Substitutions in a minibinder against a glutaredoxin family protein

The target was a glutaredoxin family protein from Lachnospiraceae.

Target sequence, possibly one domain of the protein: MKELTWFYMKGCPYCAQAGRALEELKKENPSYENVSIHQIDENAEPETADKYDYYSVPSIFLGDEKLYEAHRGEGYEECKGHVKAALDKAMSE

Starting minibinder, 65 residues: NILDELRRAANTADPLTRADILKVIRAIENGDSKETIRAKAEHARYEATGREYRKVGLRVLQSLQ

Modelled complex:
Amino acid sequence: MKELTWFYMKGCPYCAQAGRALEELKKENPSYENVSIHQIDENAEPETADKYDYYSVPSIFLGDEKLYEAHRGEGYEECKGHVKAALDKAMSE
Amino acid sequence: NILDELRRAANTADPLTRADILKVIRAIENGDSKETIRAKAEHARYEATGREYRKVGLRVLQSLQ
Repeated sequence: MKELTWFYMKGCPYCAQAGRALEELKKENPSYENVSIHQIDENAEPETADKYDYYSVPSIFLGDEKLYEAHRGEGYEECKGHVKAALDKAMSE
Repeated sequence: NILDELRRAANTADPLTRADILKVIRAIENGDSKETIRAKAEHARYEATGREYRKVGLRVLQSLQ
């Protein structure tokens, strides 16, 4: 089981949406709590963020593979589906 | 200056991000209230594709307190 790297920005509604999705998913399947997630504030660690190939937040990586990147207009259920897929991927590795 | 930084960010942004940045520029140039400028700068940051504007926008917000 590999660690996810999760980029975010404080105050971002898309980041808040993804955080809510993560908490709901953990309630639905407690095994997701076993997935290690390293959250990085792109403004607190700009040099680290610069090393990853992403444009929008939140973005989720497994190693250097981008599993999810939010887009303008994305809704909660679409976001939740993508977060679930990233968790499932991390659990399968 | 901040307007020059905003213009540079707009010139390299995708069309939707550029449109949002231009609203910030116009608000500053028109002498709009701090509340109006803050609202537009925050909106542009949350919707931006690319970190360039998110960095410049943060400086705008910090200058407004």

All structures and binding changes described here were predicted by computation, and none was observed in an experiment.

1. With E35D, the binder was predicted to hold the target about as firmly as the starting design did. Binder Glu35, in helix 3, had no lasting contact with the target, and neither did aspartate. The substitution kept the negative charge and shortened the side chain by one carbon, a small change outside the interface. The starting design remained the template, the best design so far and the basis for the next step.

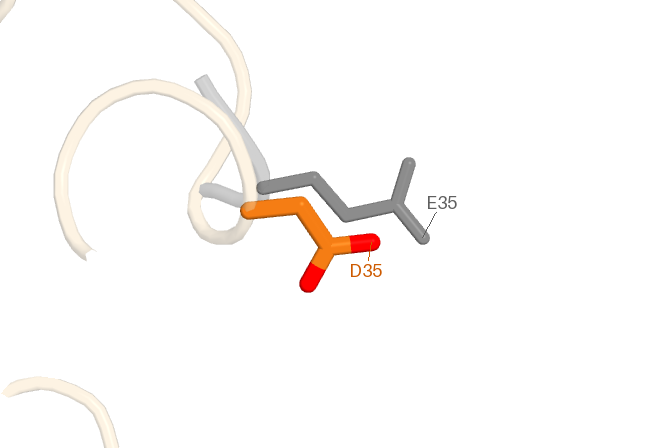
Close-up of E35D, with the old side chain in gray and the new one in orange; target residues, blue in these views, are too distant to appear here. Each close-up shows one of several predicted models, with close polar atoms joined by dashes; the discussion ignores those that don't recur across predictions.

2. In the H43F variant, the modelled bond with the target was about as strong as in the template. Binder His43, in helix 3, made no steady contact, while phenylalanine only grazed target Arg72. An aromatic ring can stack against arginine, but so light a touch apparently added little. His43 was kept.

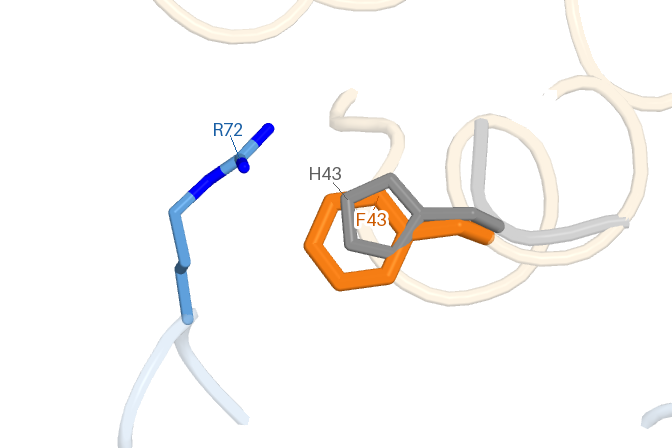
Close-up of H43F with target Arg72.

3. The binder was altered by E47D, and its predicted grip on the target was greatly loosened. Binder Glu47, in helix 3, had packed against target Tyr14 and Arg72, with a hydrogen bond to Tyr14 and a backbone hydrogen bond to Arg72. The aspartate variant could not be placed reliably on the target. Since the charge was unchanged, the likely problem was reach: a shorter side chain may have been unable to serve both partners. The substitution was discarded.

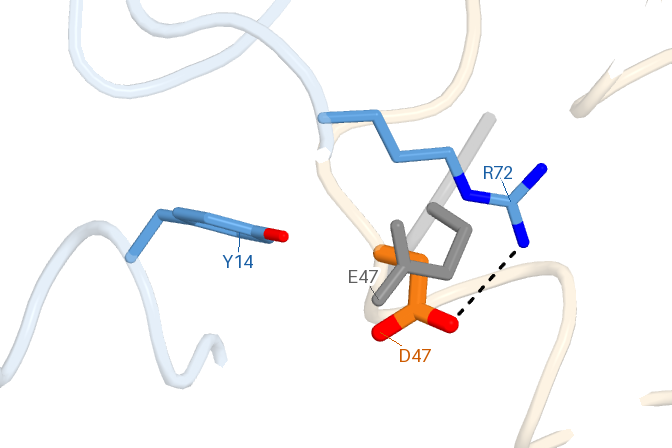
Close-up of E47D with target Tyr14 and Arg72.

4. With L58S, the binder held the target about as firmly as the template in the prediction. Binder Leu58, in helix 4, had rested against target Asn43, and serine formed a hydrogen bond to it instead. The binder also shifted on the target. Its own Glu42 now packed against target Met9, and its Arg45 gained a salt bridge with target Glu42 and a hydrogen bond to the backbone of target Tyr55. In exchange, binder Tyr46 left target Met9, and binder Gly50 and Arg51 lost their hydrogen bonds to the backbones of target Tyr55 and Glu42, respectively. Gains and losses seemed to cancel, and Leu58 stayed.

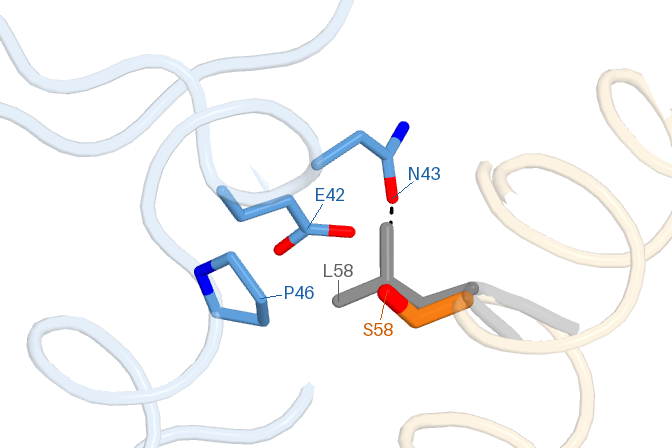
Close-up of L58S, with the old binder laid onto the new pose, showing target Glu42, Asn43 and Pro46.

5. In the R45P variant, the computed bond with the target was far weaker than in the template. Binder Arg45 had leaned on target Met9 from helix 3, and with proline no dependable binding arrangement emerged. Proline lacks the backbone amide hydrogen that a helix uses for bonding, so it probably distorted the segment carrying binder Tyr46 and Glu47, besides removing the arginine contact. The template was unchanged.

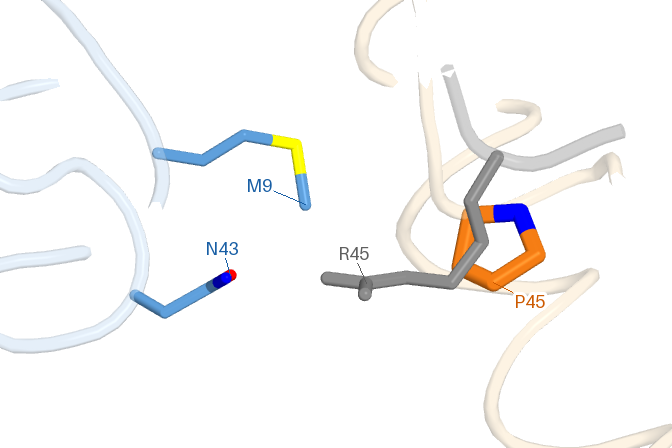
Close-up of R45P with target Met9 and Asn43.

6. The binder was altered by D20R, which sharply loosened its expected grip on the target. Binder Asp20, in helix 2, had formed a salt bridge with target Arg72, whereas the variant had no well-defined position on the target. Reversing the charge presumably replaced attraction with repulsion between two arginines. Asp20 was retained.

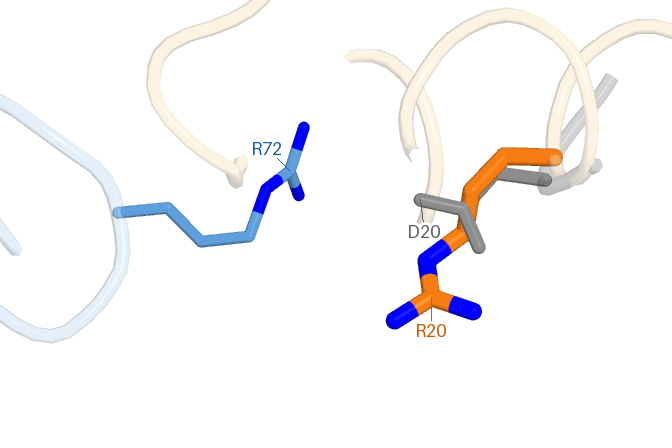
Close-up of D20R with target Arg72.

7. With G57L, the binder was predicted to hold the target far more firmly. Neither glycine nor leucine at this helix 4 position made steady contact with the target. Elsewhere, binder Arg51 lost its hydrogen bond to the backbone of target Glu42, and binder Lys55 lost its salt bridge with target Asp50, so the contacts did not explain the gain. Leucine favors helices much more than flexible glycine does, and it may have steadied the helix that presents binder Arg51 and Arg54. This variant became the template.

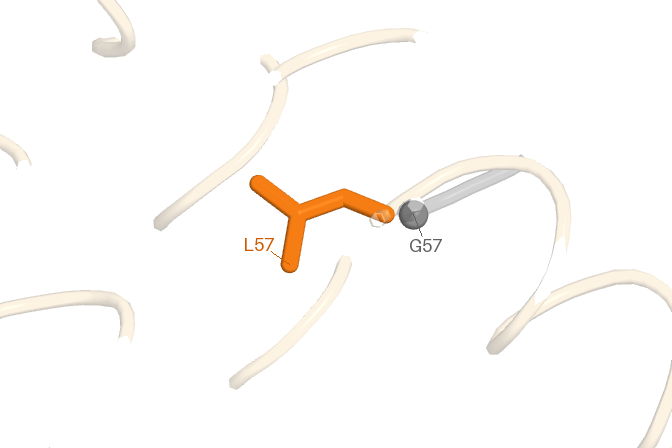
Close-up of G57L, with no target residue near enough to be drawn.

8. In the Q62E variant, the predicted bond with the target was about as strong as in the new template. Binder position 62, farther along helix 4, stayed clear of the interface as either glutamine or glutamate. The added negative charge found no steady partner on the target, and the substitution was not carried forward.

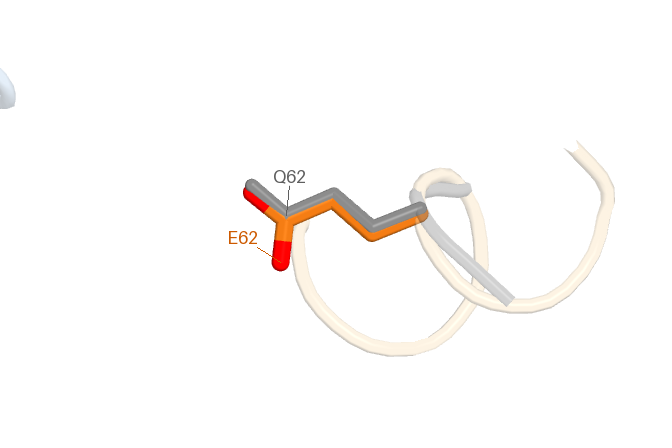
Close-up of Q62E, with the target too distant to be drawn.

9. The binder was altered by L61I, and its modelled grip stayed much as it was. Neither binder Leu61, in helix 4, nor its replacement had a persistent target contact. Isoleucine has the same size as leucine but branches closer to the backbone, a difference this site appeared to tolerate. The template kept Leu61.

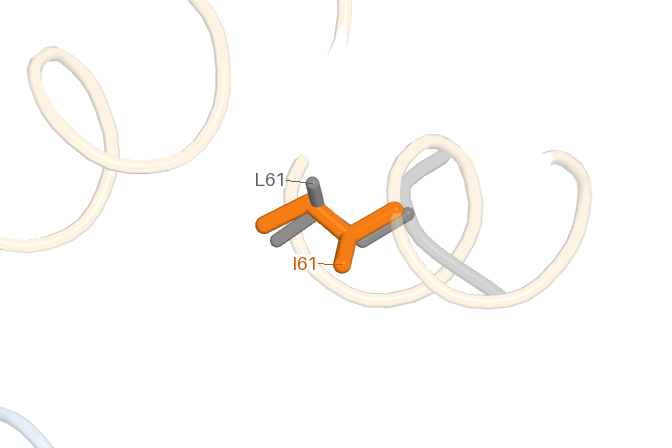
Close-up of L61I, with no target residue in range.

10. With R51Y, the binder was computed to hold the target far less firmly. In the template, binder Arg51 in helix 4 lay against target Glu42, Ala49 and Tyr54 and formed a salt bridge with target Asp50. Tyrosine kept only the packing against Glu42. A rigid, neutral ring was probably a poor match for this acidic patch, where arginine offered both a flexible stem and a positive tip. The variant was set aside.

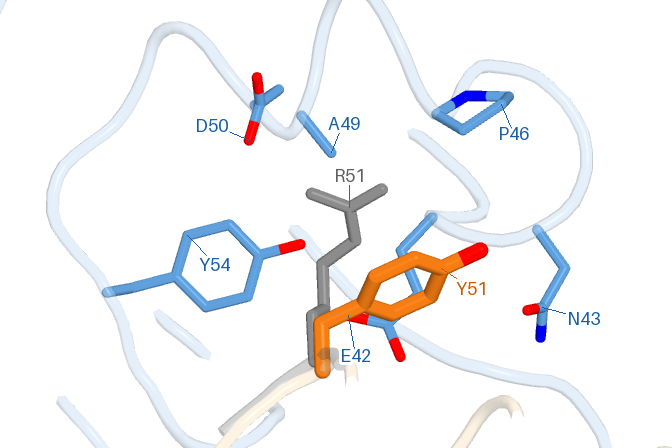
Close-up of R51Y with target Glu42, Asn43, Pro46, Ala49, Asp50 and Tyr54.

11. In the R51N variant, the expected bond with the target was much weaker than in the template. No trustworthy placement was found to replace the one in which binder Arg51 paired with target Asp50. Asparagine can form hydrogen bonds but is short and uncharged, which suggested that polarity alone was not enough here. Arg51 stayed.

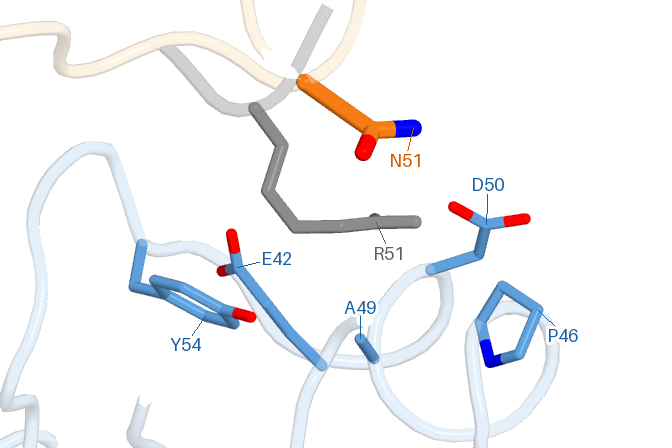
Close-up of R51N, laid onto the earlier design's pose, with target Glu42, Pro46, Ala49, Asp50 and Tyr54.

12. The binder was altered by K23R, leaving its predicted grip essentially unchanged. Binder Lys23, in helix 2, did not engage the target in any steady way, and arginine did not either. The exchange preserved the positive charge and added no interaction across the interface, so there was little apparent reason for a change. Lys23 was kept.

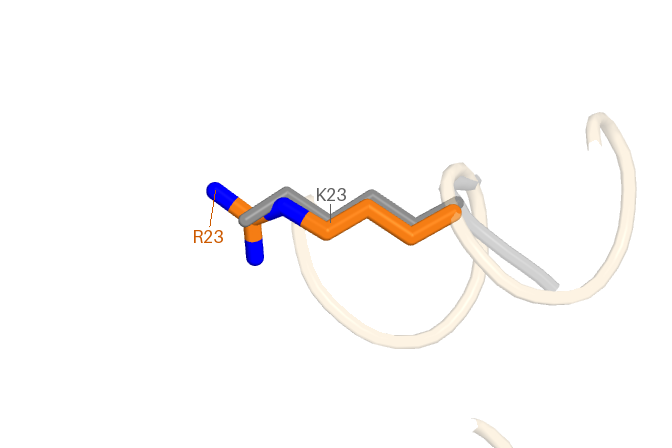
Close-up of K23R, with no target residue close enough to show.

13. With R54V, the modelled binder held the target much less firmly. Binder Arg54, in helix 4, had packed against target Met9, formed a salt bridge with target Glu42 and hydrogen-bonded to the backbone of target Tyr55. Valine, short and nonpolar, merely brushed Tyr55, and the binder moved. Binder Glu42 met target Met9, while binder Arg45 took over the bonds to target Glu42 and Tyr55. However, binder Thr49 lost its packing and Gly50 its backbone hydrogen bond with target Tyr55, and binder Arg51 no longer packed against target Glu42. The replacement contacts evidently did not make up for the losses, and the template stood.

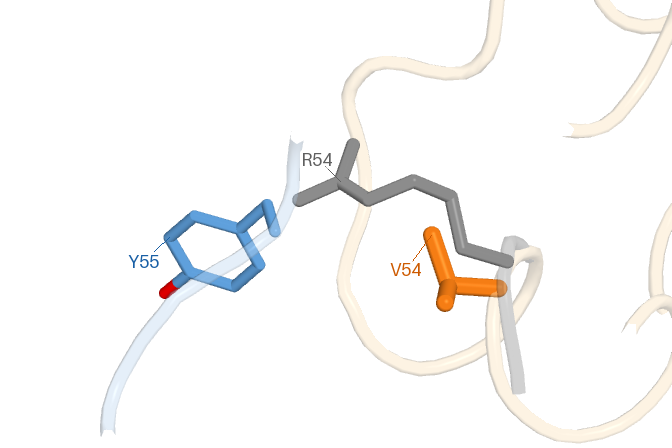
Close-up of R54V, with the old binder laid onto the new pose, showing target Tyr55.

14. In the G50M variant, the predicted bond with the target was far weaker than in the template. Binder Gly50, in the loop between helices 3 and 4, had made a backbone-to-backbone hydrogen bond with target Tyr55. With methionine, the binder's placement became uncertain. Glycine allows tight turns and close backbone approaches, and a bulky side chain may have prevented either. Gly50 was retained.

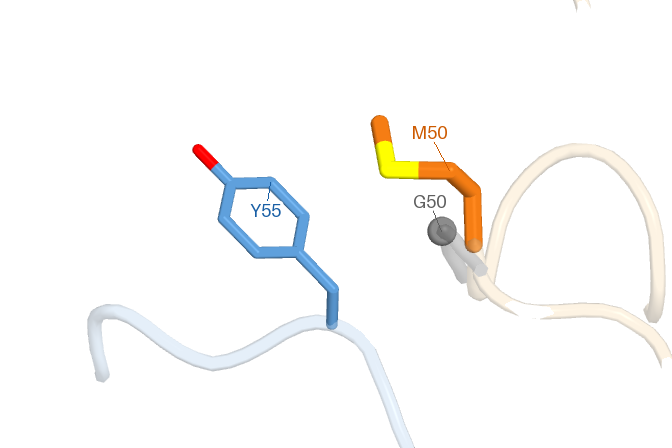
Close-up of G50M with target Tyr55.

15. The binder was altered by E47V, and its computed grip was greatly loosened. In this template, binder Glu47 had a salt bridge with target Arg72 in addition to the contacts described in step 3. Valine preserved the packing and backbone hydrogen bond with Arg72 but lost the salt bridge and all contact with target Tyr14. Together with E47D, this suggested that the position needed both a carboxylate and the length to deliver it. The substitution was dropped.

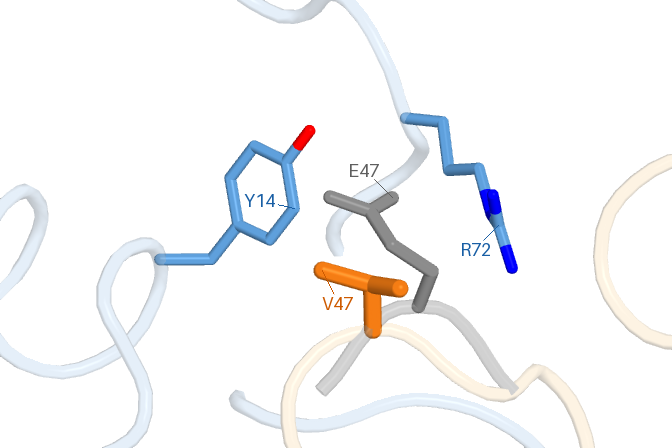
Close-up of E47V with target Tyr14 and Arg72.

16. With R51V, the binder was expected to hold the target far less firmly. Valine had neither the charge that binder Arg51 offered target Asp50 nor its long packing surface, and no reliable bound arrangement emerged. Aromatic, polar and aliphatic replacements had now all fared badly, pointing to a need for positive charge on a long side chain. The template was unchanged.

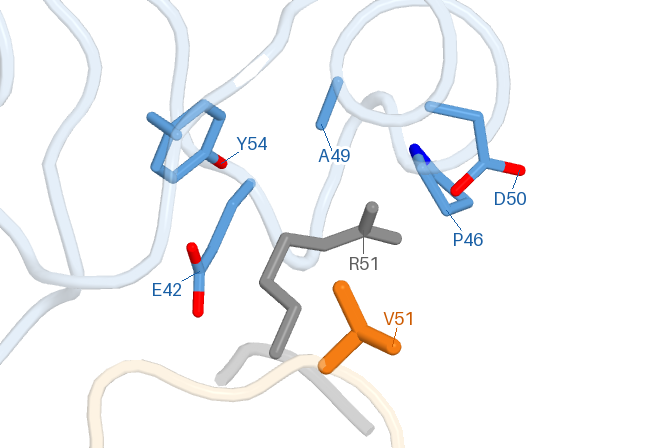
Close-up of R51V, laid onto the earlier design's pose, with target Glu42, Pro46, Ala49, Asp50 and Tyr54.

17. In the T49K variant, the modelled bond with the target was stronger than in the template. Binder Thr49, in the loop beside Gly50, had packed against target Tyr55, and lysine did the same, so no new contact accounted for the gain. Lysine's longer chain may have lain more favorably along the aromatic ring. The variant, carrying G57L+T49K, became the template.

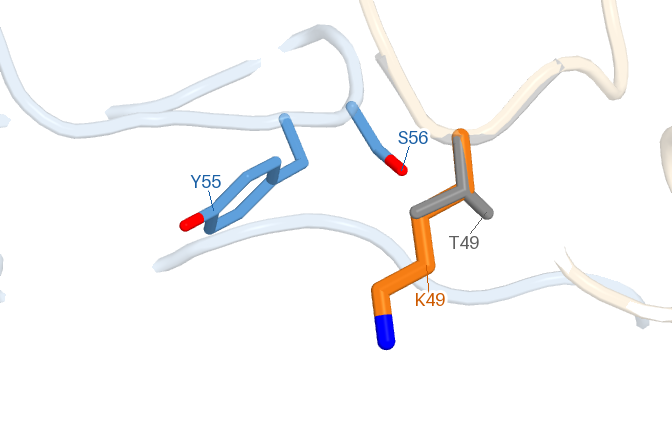
Close-up of T49K with target Tyr55 and Ser56.

18. The binder was altered by L16E, and its predicted grip remained about the same. Binder Leu16, in helix 2, had rested on target Arg72. Glutamate kept that packing and added a salt bridge and a backbone hydrogen bond to the same residue. Target Arg72 already had acidic partners in binder Asp20 and Glu47, so another may have gained too little to outweigh the cost of shedding water. Leu16 stayed.

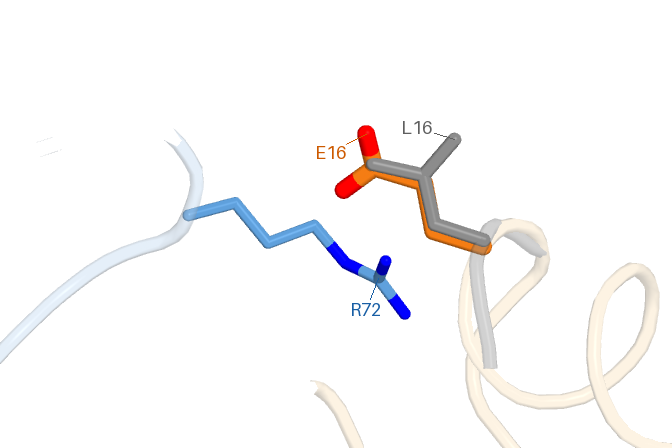
Close-up of L16E with target Arg72.

The best design overall carried G57L+T49K. It was predicted to bind far better than the starting design, and its interface was modelled with confidence.

Final sequence: NILDELRRAANTADPLTRADILKVIRAIENGDSKETIRAKAEHARYEAKGREYRKVLLRVLQSLQ

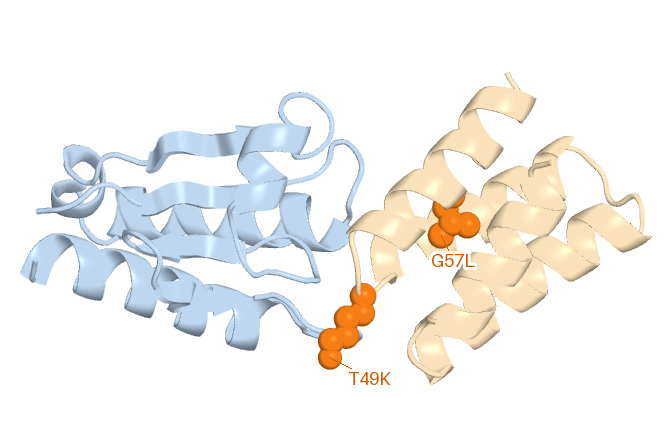
The whole final complex, with the target in pale blue, the binder in pale orange and the side chains changed by G57L+T49K as orange spheres.

The predictions favored a binder that met two oppositely charged parts of the target. Target Arg72 called for acidic partners, binder Asp20 and a full-length Glu47, the latter also reaching target Tyr14. Target Glu42 and Asp50 called for long, positive side chains, supplied by binder Arg51 and Arg54. Binder Arg45 and Tyr46 covered target Met9, and Tyr46 also lay over target Gly11, Cys12 and Pro13 and hydrogen-bonded to the Gly11 backbone, although no step tested that tyrosine. Against target Tyr55, the preferred binder loop had lysine at position 49 and glycine at 50. At binder position 57, leucine was much preferred to glycine despite having no steady target contact.

The predictions argued against reversing the charge at binder position 20, putting proline at 45, shortening Glu47, adding bulk at 50, or trading Arg51 or Arg54 for neutral residues. The substitutions tried at binder positions 16, 23, 35, 43, 58, 61 and 62 made little difference to predicted binding, even where they added a hydrogen bond or salt bridge.